The binder covered a mostly helical surface of a Clp ATPase C-terminal domain-containing protein from Parcubacteria group bacterium CG23_combo_of_CG06-09_8_20_14_all_35_6. That surface ran from a basic patch, across a polar middle, to a hydrophobic stretch.

Target sequence: MNRIDEIIIFNYLGKSEIKKIVNLELEKVVLRLKAKRINIRFTDKVKDFLAEKGFDPNLGARPLKRVIQQLILDPLALKIVTGEIKTSLPVLIDEDSGKIIFSLSEMKASKLREKVSTSSQ

Starting design, a 63-residue minibinder: DEDEEEQDRRALERFRKIREKGKEIGSKELFRDAVVTYYDLIQVESEEVRELKEEILKEVEEQ

In silico complex, binder last:
């Protein structure tokens, strides 16, 4: 019986390459949400987390879409239906100790309103 | 493929939760926004998911 670890041979995808794939997939999400007037940003910490969760030695980055759905899109949808996330408010998506955190930037929204009021003179 | 099946299953469950919460909140705007946005974002090709999404949207417009 051949006991070769052939599966390990395909584990050459570097961490930086996986992160590039993560960035591309997240940019698609950002653009789709921007078209719906929802502005989001992802920290480097969450990108690293998604790269780690979304990579499989045998499948490469194929699990990434499922991981993004599970960790990002599913919670986001519930926050939209409950009114926690409103159009026009910036959202920062971060990671802390294995948990995805959605931070609403009410301070940034206030700053934008002040800027608009000042320039509308 | 196993990841696609999982995505479809999770999408169905999530749409059912959105339906439940949308009826509780009572805002057509938030309900519609969540359904349309989520469907656009998940990019699944499942006919079952599409049919459930359309069924829920009809319910939104009827209330």

The binder's first helix lay along this surface from target Arg66, past Gln69 and Asp74, to Val81. Its second helix returned over target Ile80 and Leu73 toward Lys36 and Arg32. All structures and binding outcomes here came from computational prediction, not measurement. Each step made substitutions in the template, the best design up to that point.

## Step 1: Glu6Met + Gln7Met

The takeaway for Glu6Met + Gln7Met was that predicted binding improved. In the first helix, position 6 still rested on target Arg66, and position 7 on target Lys65, Arg66 and Gln69. Met7 gave up a side-chain hydrogen bond to Gln69 but kept the backbone one. Methionine may suit the long aliphatic stems of these polar residues, though neither substitution was tested alone. Both entered the template.

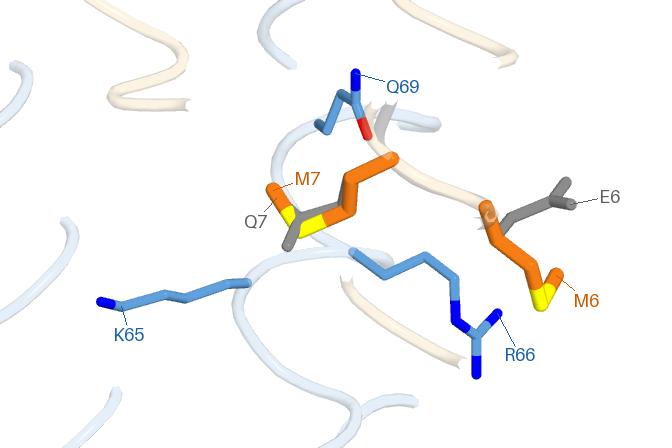
Glu6Met + Gln7Met, with old side chains in gray, new ones in orange, and target Lys65, Arg66 and Gln69 in blue. Here and below, any dashes link polar atoms that lie close in one sampled model; the text counts only contacts that most of the models share.

## Step 2: Lys21Leu

When Lys21Leu was introduced, the predicted complex was far weaker. Lys21, in the first helix, had lain against target Val81, and the variant could not be placed reliably. Leucine would seem a natural partner for valine, so the contacts did not explain the loss.

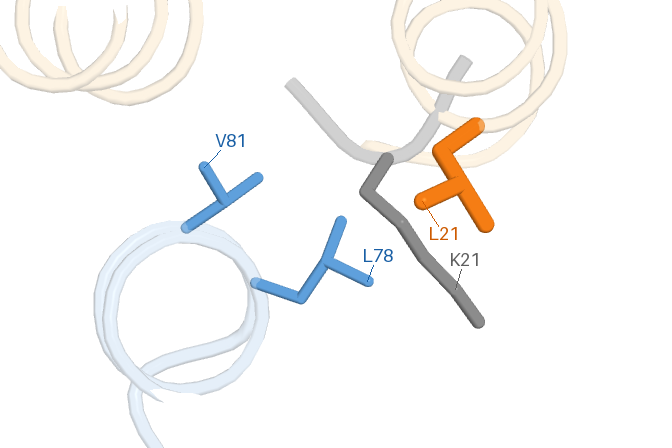
Lys21Leu beside target Leu78 and Val81.

## Step 3: Met7Gly

Met7Gly was predicted to make a far poorer binder than the template. Glycine only grazed target Gln69, and binder Met6 lost target Arg66, although binder Ile42 gained contact with Gln69. Removing the side chain probably cost both packing and helix stability.

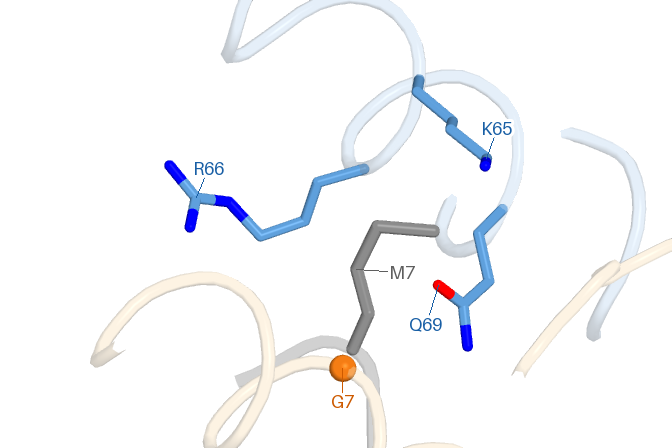
Met7Gly with target Lys65, Arg66 and Gln69.

## Step 4: Met7Thr + Arg10Met + Leu30Gln + Leu41Gln

With these four substitutions, predicted binding deteriorated sharply, and no dependable binding mode emerged. Binder Arg10 had formed a salt bridge with target Asp74. In the second helix, Leu30 had covered target Val81 and Gly83, and Leu41 target Leu33 and Leu73. Polar glutamines plausibly suited those surfaces poorly, but the individual effects could not be separated.

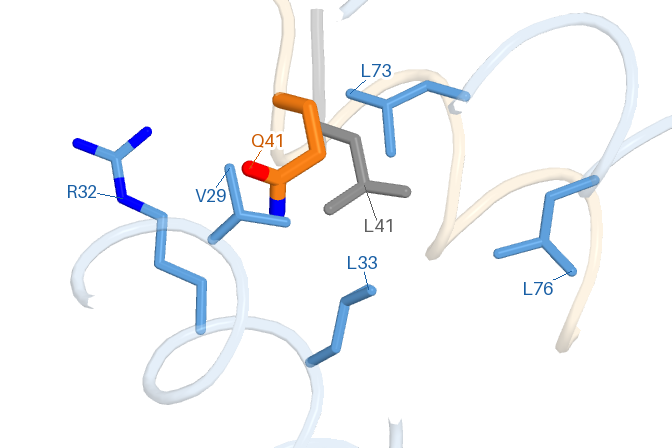
Leu41Gln among target Val29, Leu33 and Leu73.

## Step 5: Ile18Val

When Ile18Val was introduced, the modelled complex was much weaker. Ile18 had reached from the first helix to target Ala77 and Val81, whereas the variant's placement was uncertain. Valine is only one carbon smaller, which suggested that this hydrophobic contact needed isoleucine's full reach.

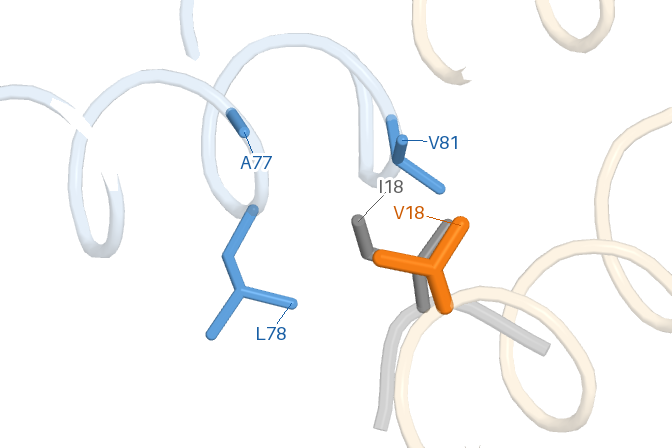
Ile18Val facing target Ala77, Leu78 and Val81.

## Step 6: Arg10Glu

Arg10Glu was expected to give a poorer binder than the template. Arginine had touched target Gln70 and paired with target Asp74, while glutamate formed a salt bridge with target Arg66 instead. Binder Tyr38 lost a hydrogen bond to target Gln69, which binder Ile42 now contacted. The new ion pair apparently did not make up for putting a negative charge near Asp74.

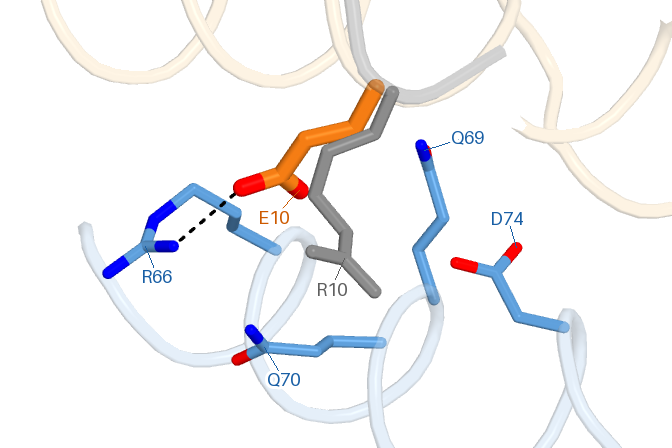
Arg10Glu with target Arg66, Gln69, Gln70 and Asp74.

## Step 7: Met7Leu + Ala11Pro

The takeaway for Met7Leu + Ala11Pro was a steep fall in predicted binding. Binder Met7 had nestled against target Lys65, Arg66 and Gln69, while binder Ala11 had merely brushed Gln69. The variant had no clear position on the target. Proline lacks the amide hydrogen that a helix needs and may have distorted the first helix, so leucine could not be judged separately.

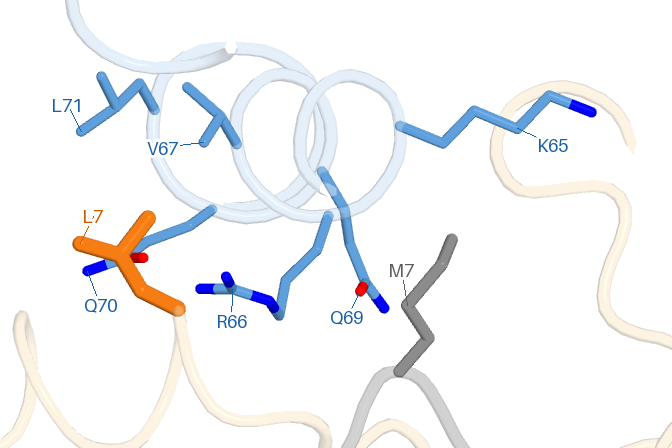
Met7Leu, laid onto the earlier design's pose, near target Lys65, Arg66 and Gln69.

## Step 8: Arg10Leu + Ile18Leu + Thr37Glu + Gln43Glu

When this set was introduced, the computed complex was far weaker and its geometry unresolved. Binder Thr37 had leaned on target Lys36 and Ile80, and Gln43, in a binder loop, had hydrogen-bonded to target Arg32. Glutamates near those basic residues looked reasonable, but the set also removed the salt bridge at binder position 10 and reshaped position 18. Any of the four could have contributed.

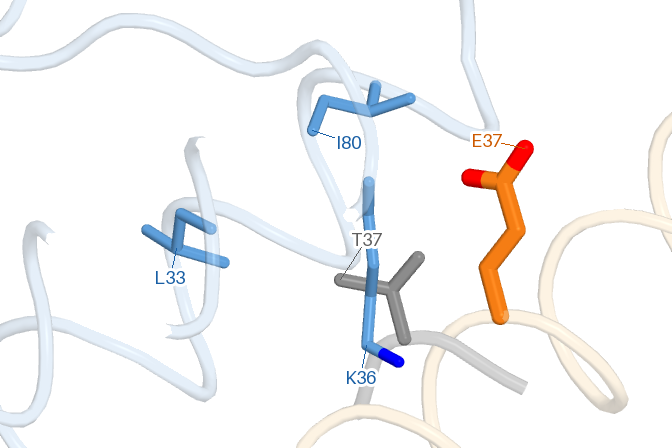
Thr37Glu beside target Leu33, Lys36 and Ile80.

## Step 9: Leu41Thr

Leu41Thr was predicted to bind far more poorly than the template. Binder Leu41 had sat against target Leu33 and Leu73, and with threonine no convincing arrangement was found. A shorter, partly polar side chain probably could not fill this hydrophobic site.

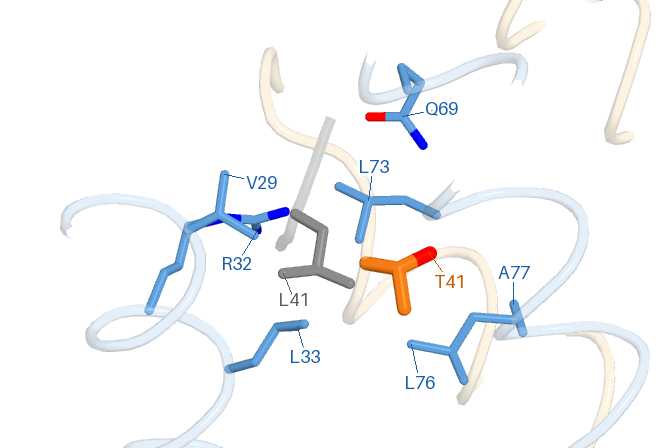
Leu41Thr among target Val29, Arg32, Leu33 and Leu73.

## Step 10: Arg10Phe + Phe31Ser + Tyr38Phe + Leu41Tyr

For this combination, modelled binding deteriorated greatly, leaving no trustworthy placement. Binder Tyr38 had covered target Leu73 and Ala77 while hydrogen-bonding to target Gln69 and Asp74, and phenylalanine lacks the hydroxyl for such bonds. Elsewhere in the binder, Phe10 could not form a salt bridge, Tyr41 may have been too bulky, and losing Phe31, which hardly met target Val81, may have affected the fold. No single cause was isolated.

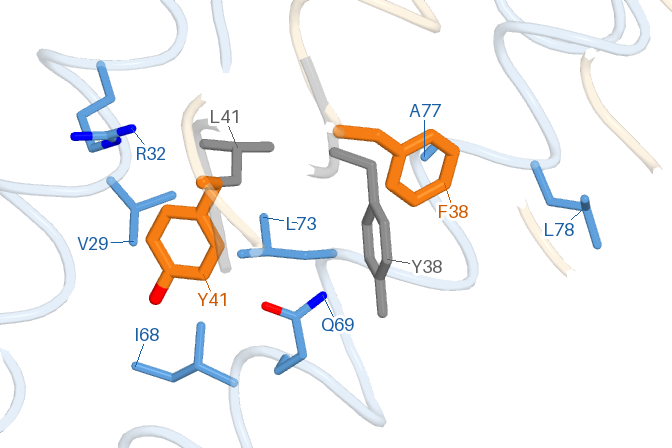
Leu41Tyr + Tyr38Phe with target Val29, Arg32, Gln69, Leu73 and Ala77.

## Step 11: Met7Asp

When Met7Asp was introduced, the predicted complex was much weaker. Aspartate made only glancing contact with target Arg66. Binder Met6 lost that same partner, and binder Tyr38 lost its hydrogen bond to target Gln69. Together with the glycine result, this suggested that position 7 needed length for packing more than a charge complementary to the basic patch.

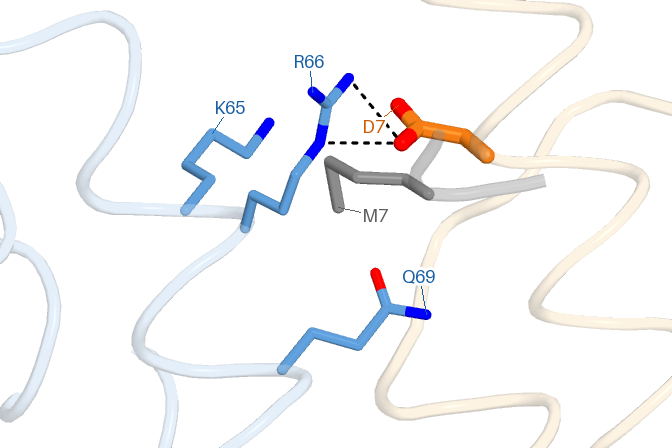
Met7Asp against target Lys65, Arg66 and Gln69.

## Step 12: Arg14Tyr + Lys17Arg + Ala34Ser + Asp40Glu

This variant was expected to be a far poorer binder than the template, and its position remained uncertain. Binder Arg14 had contacted target Asp74 and, like binder Lys17, target Leu78. Binder Ala34 had fitted against target Ile80 and Val81, while binder Asp40 scarcely reached target Arg32 and Lys36. Losing a positive charge near Asp74 or burying a hydroxyl could have hurt, but neither was tested alone.

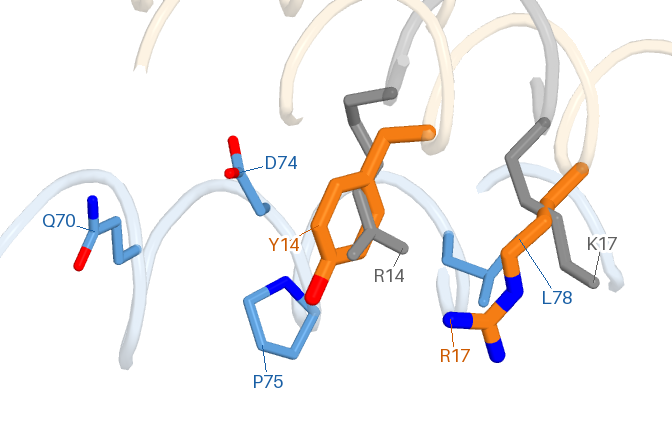
Arg14Tyr + Lys17Arg near target Asp74, Pro75 and Leu78.

## Step 13: Leu30Phe + Val36Ile

The takeaway for Leu30Phe + Val36Ile was that predicted binding deteriorated severely. Binder Leu30 had covered target Val81 and Gly83, binder Val36 had only skimmed target Lys36, and the variant found no well-defined fit. The aromatic ring may have crowded the interface, although isoleucine could also have played a part.

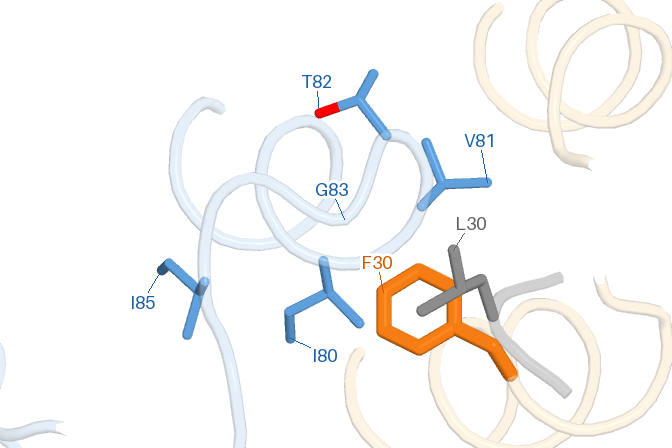
Leu30Phe, laid onto the earlier design's pose, beside target Ile80, Val81 and Gly83.

## Step 14: Arg10Asn

When Arg10Asn was introduced, the modelled complex was tighter. The salt bridge to target Asp74 and the contact with target Gln70 gave way to hydrogen bonds with target Gln69 and Asp74, plus packing against Gln69. A compact, neutral amide can both donate and accept hydrogen bonds, which may explain why it suited this polar spot better than arginine or glutamate. Asn10 joined the template.

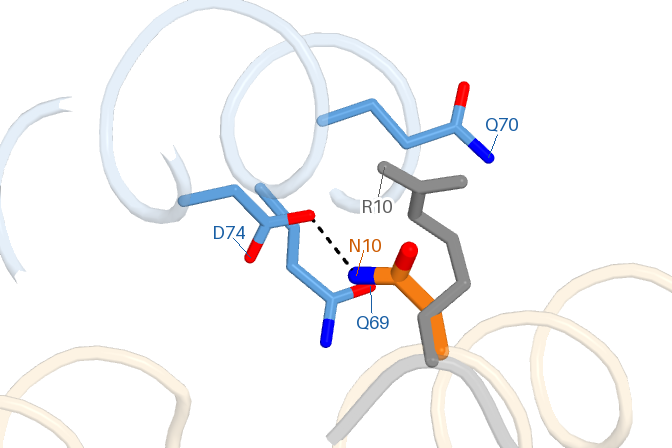
Arg10Asn with target Gln69, Gln70 and Asp74.

## Step 15: Leu30Ala

Leu30Ala was predicted to make a poorer binder than the new template. Alanine kept contact with target Val81 but no longer reached target Gly83. Binder Phe31 now rested on Val81 too, apparently without replacing the coverage that leucine had provided.

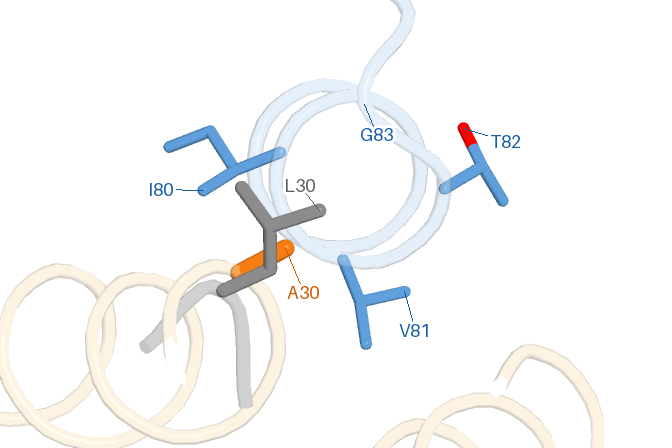
Leu30Ala near target Ile80, Val81, Thr82 and Gly83.

## Step 16: Ile42Thr

For Ile42Thr, computed binding deteriorated sharply. Ile42, at the end of the second helix, had only lightly touched target Gln69 and Leu73. Thr42 made a backbone hydrogen bond to target Arg32, and the binder shifted. Its Thr37 gained contact with target Ala77 and Val81, and its Tyr38 with target Leu78, while its Met7 and Asn10 lost their hydrogen bonds to Gln69. A marginal contact position thus seemed to influence how the whole binder sat.

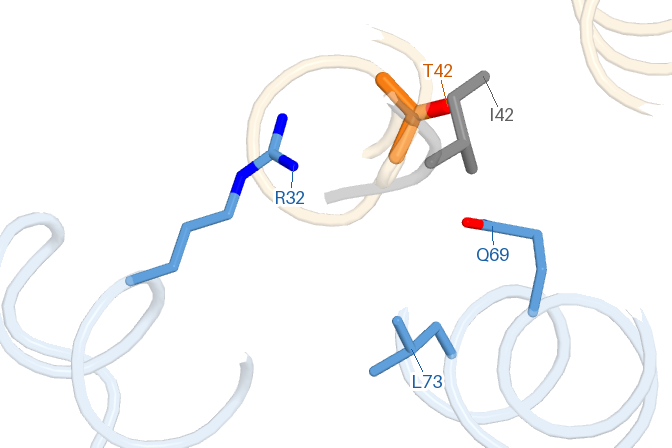
Ile42Thr with target Arg32, Gln69 and Leu73.

## Step 17: Arg14Ile + Lys17Met + Lys21Asp + Ala34His

When these four were introduced, the predicted complex was far weaker and could not be positioned with confidence. Binder Arg14 had by now formed a salt bridge with target Asp74, which isoleucine could not keep, while binder Lys17 had barely reached target Leu78. Binder positions 21 and 34 had both contacted target Val81, where a carboxylate or a bulky ring might fit poorly. Their separate effects remained unknown.

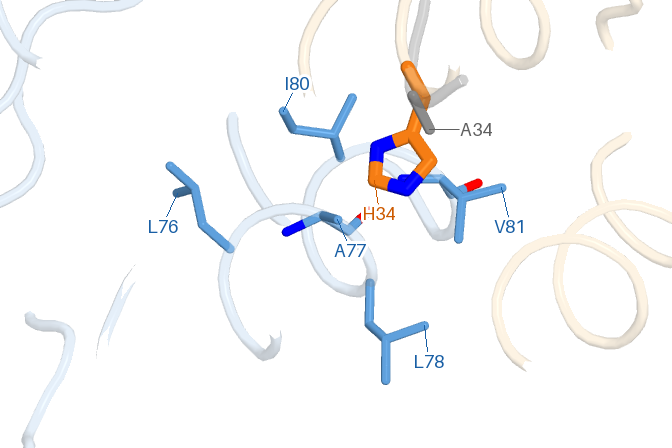
Ala34His, laid onto the earlier design's pose, facing target Ala77, Ile80 and Val81.

## Step 18: Glu5Arg + Lys17Glu + Asp33Leu + Val36Glu

This set was predicted to give a better binder than the template and was carried forward. Binder Leu33 settled against target Ile80, and binder Glu17 against target Leu78, where their predecessors had made only faint contact. Binder position 5 still had no steady partner, and position 36 still just brushed target Lys36.

Binder Asp1 gained a salt bridge to target Arg62, and binder Ile18 a contact with target Val81, while binder Arg14 and Thr37 lost target Leu78 and Lys36, respectively. Replacing a carboxylate with leucine beside Ile80 was a plausible benefit, but the credit belonged to the group.

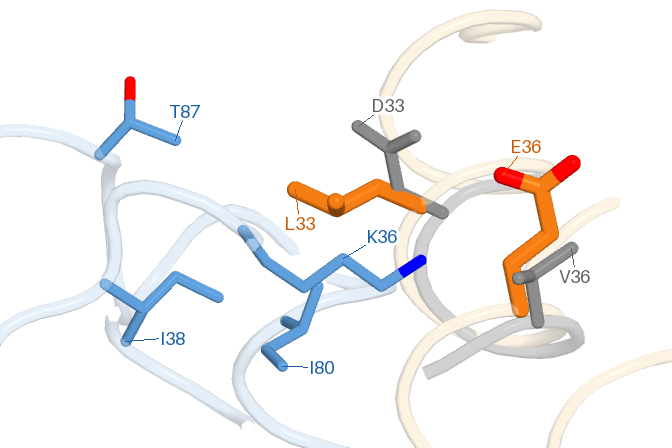
Asp33Leu + Val36Glu with target Lys36, Ile38, Ile80 and Thr87.

## What the target favored

The best design carried Glu5Arg + Glu6Met + Gln7Met + Arg10Asn + Lys17Glu + Asp33Leu + Val36Glu. It was predicted to bind far better than the starting design, with a confidently modelled interface.

Final sequence: DEDERMMDRNALERFREIREKGKEIGSKELFRLAVETYYDLIQVESEEVRELKEEILKEVEEQ

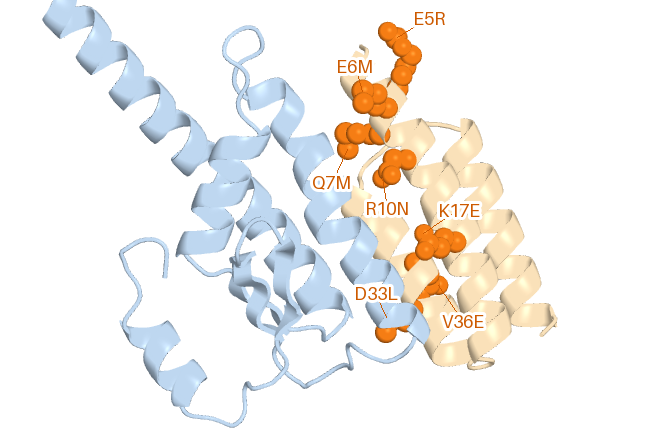
The whole final complex, with the target in pale blue, the binder in pale orange, and side chains that differ from the start as orange spheres.

At the target's basic patch, the predictions favored long, flexible nonpolar side chains at binder positions 6 and 7, with the salt bridges left to binder Asp1 and Asp3. Around target Gln69 and Asp74, they favored a small amide at binder position 10, alongside the retained Arg14 and Tyr38. On the hydrophobic surfaces, they favored full-sized aliphatic side chains at binder Ile18, Leu30, Leu41 and Ile42, and lysine over leucine at position 21. Support for binder Leu33 and the small Ala34 came only from grouped substitutions.

The predictions argued against glycine or aspartate at binder position 7, glutamate at 10, shorter side chains at 18 and 30, and threonine at 41 or 42. Less certainly, they also disfavored proline within the first helix and bulky rings at positions 30, 34 and 41.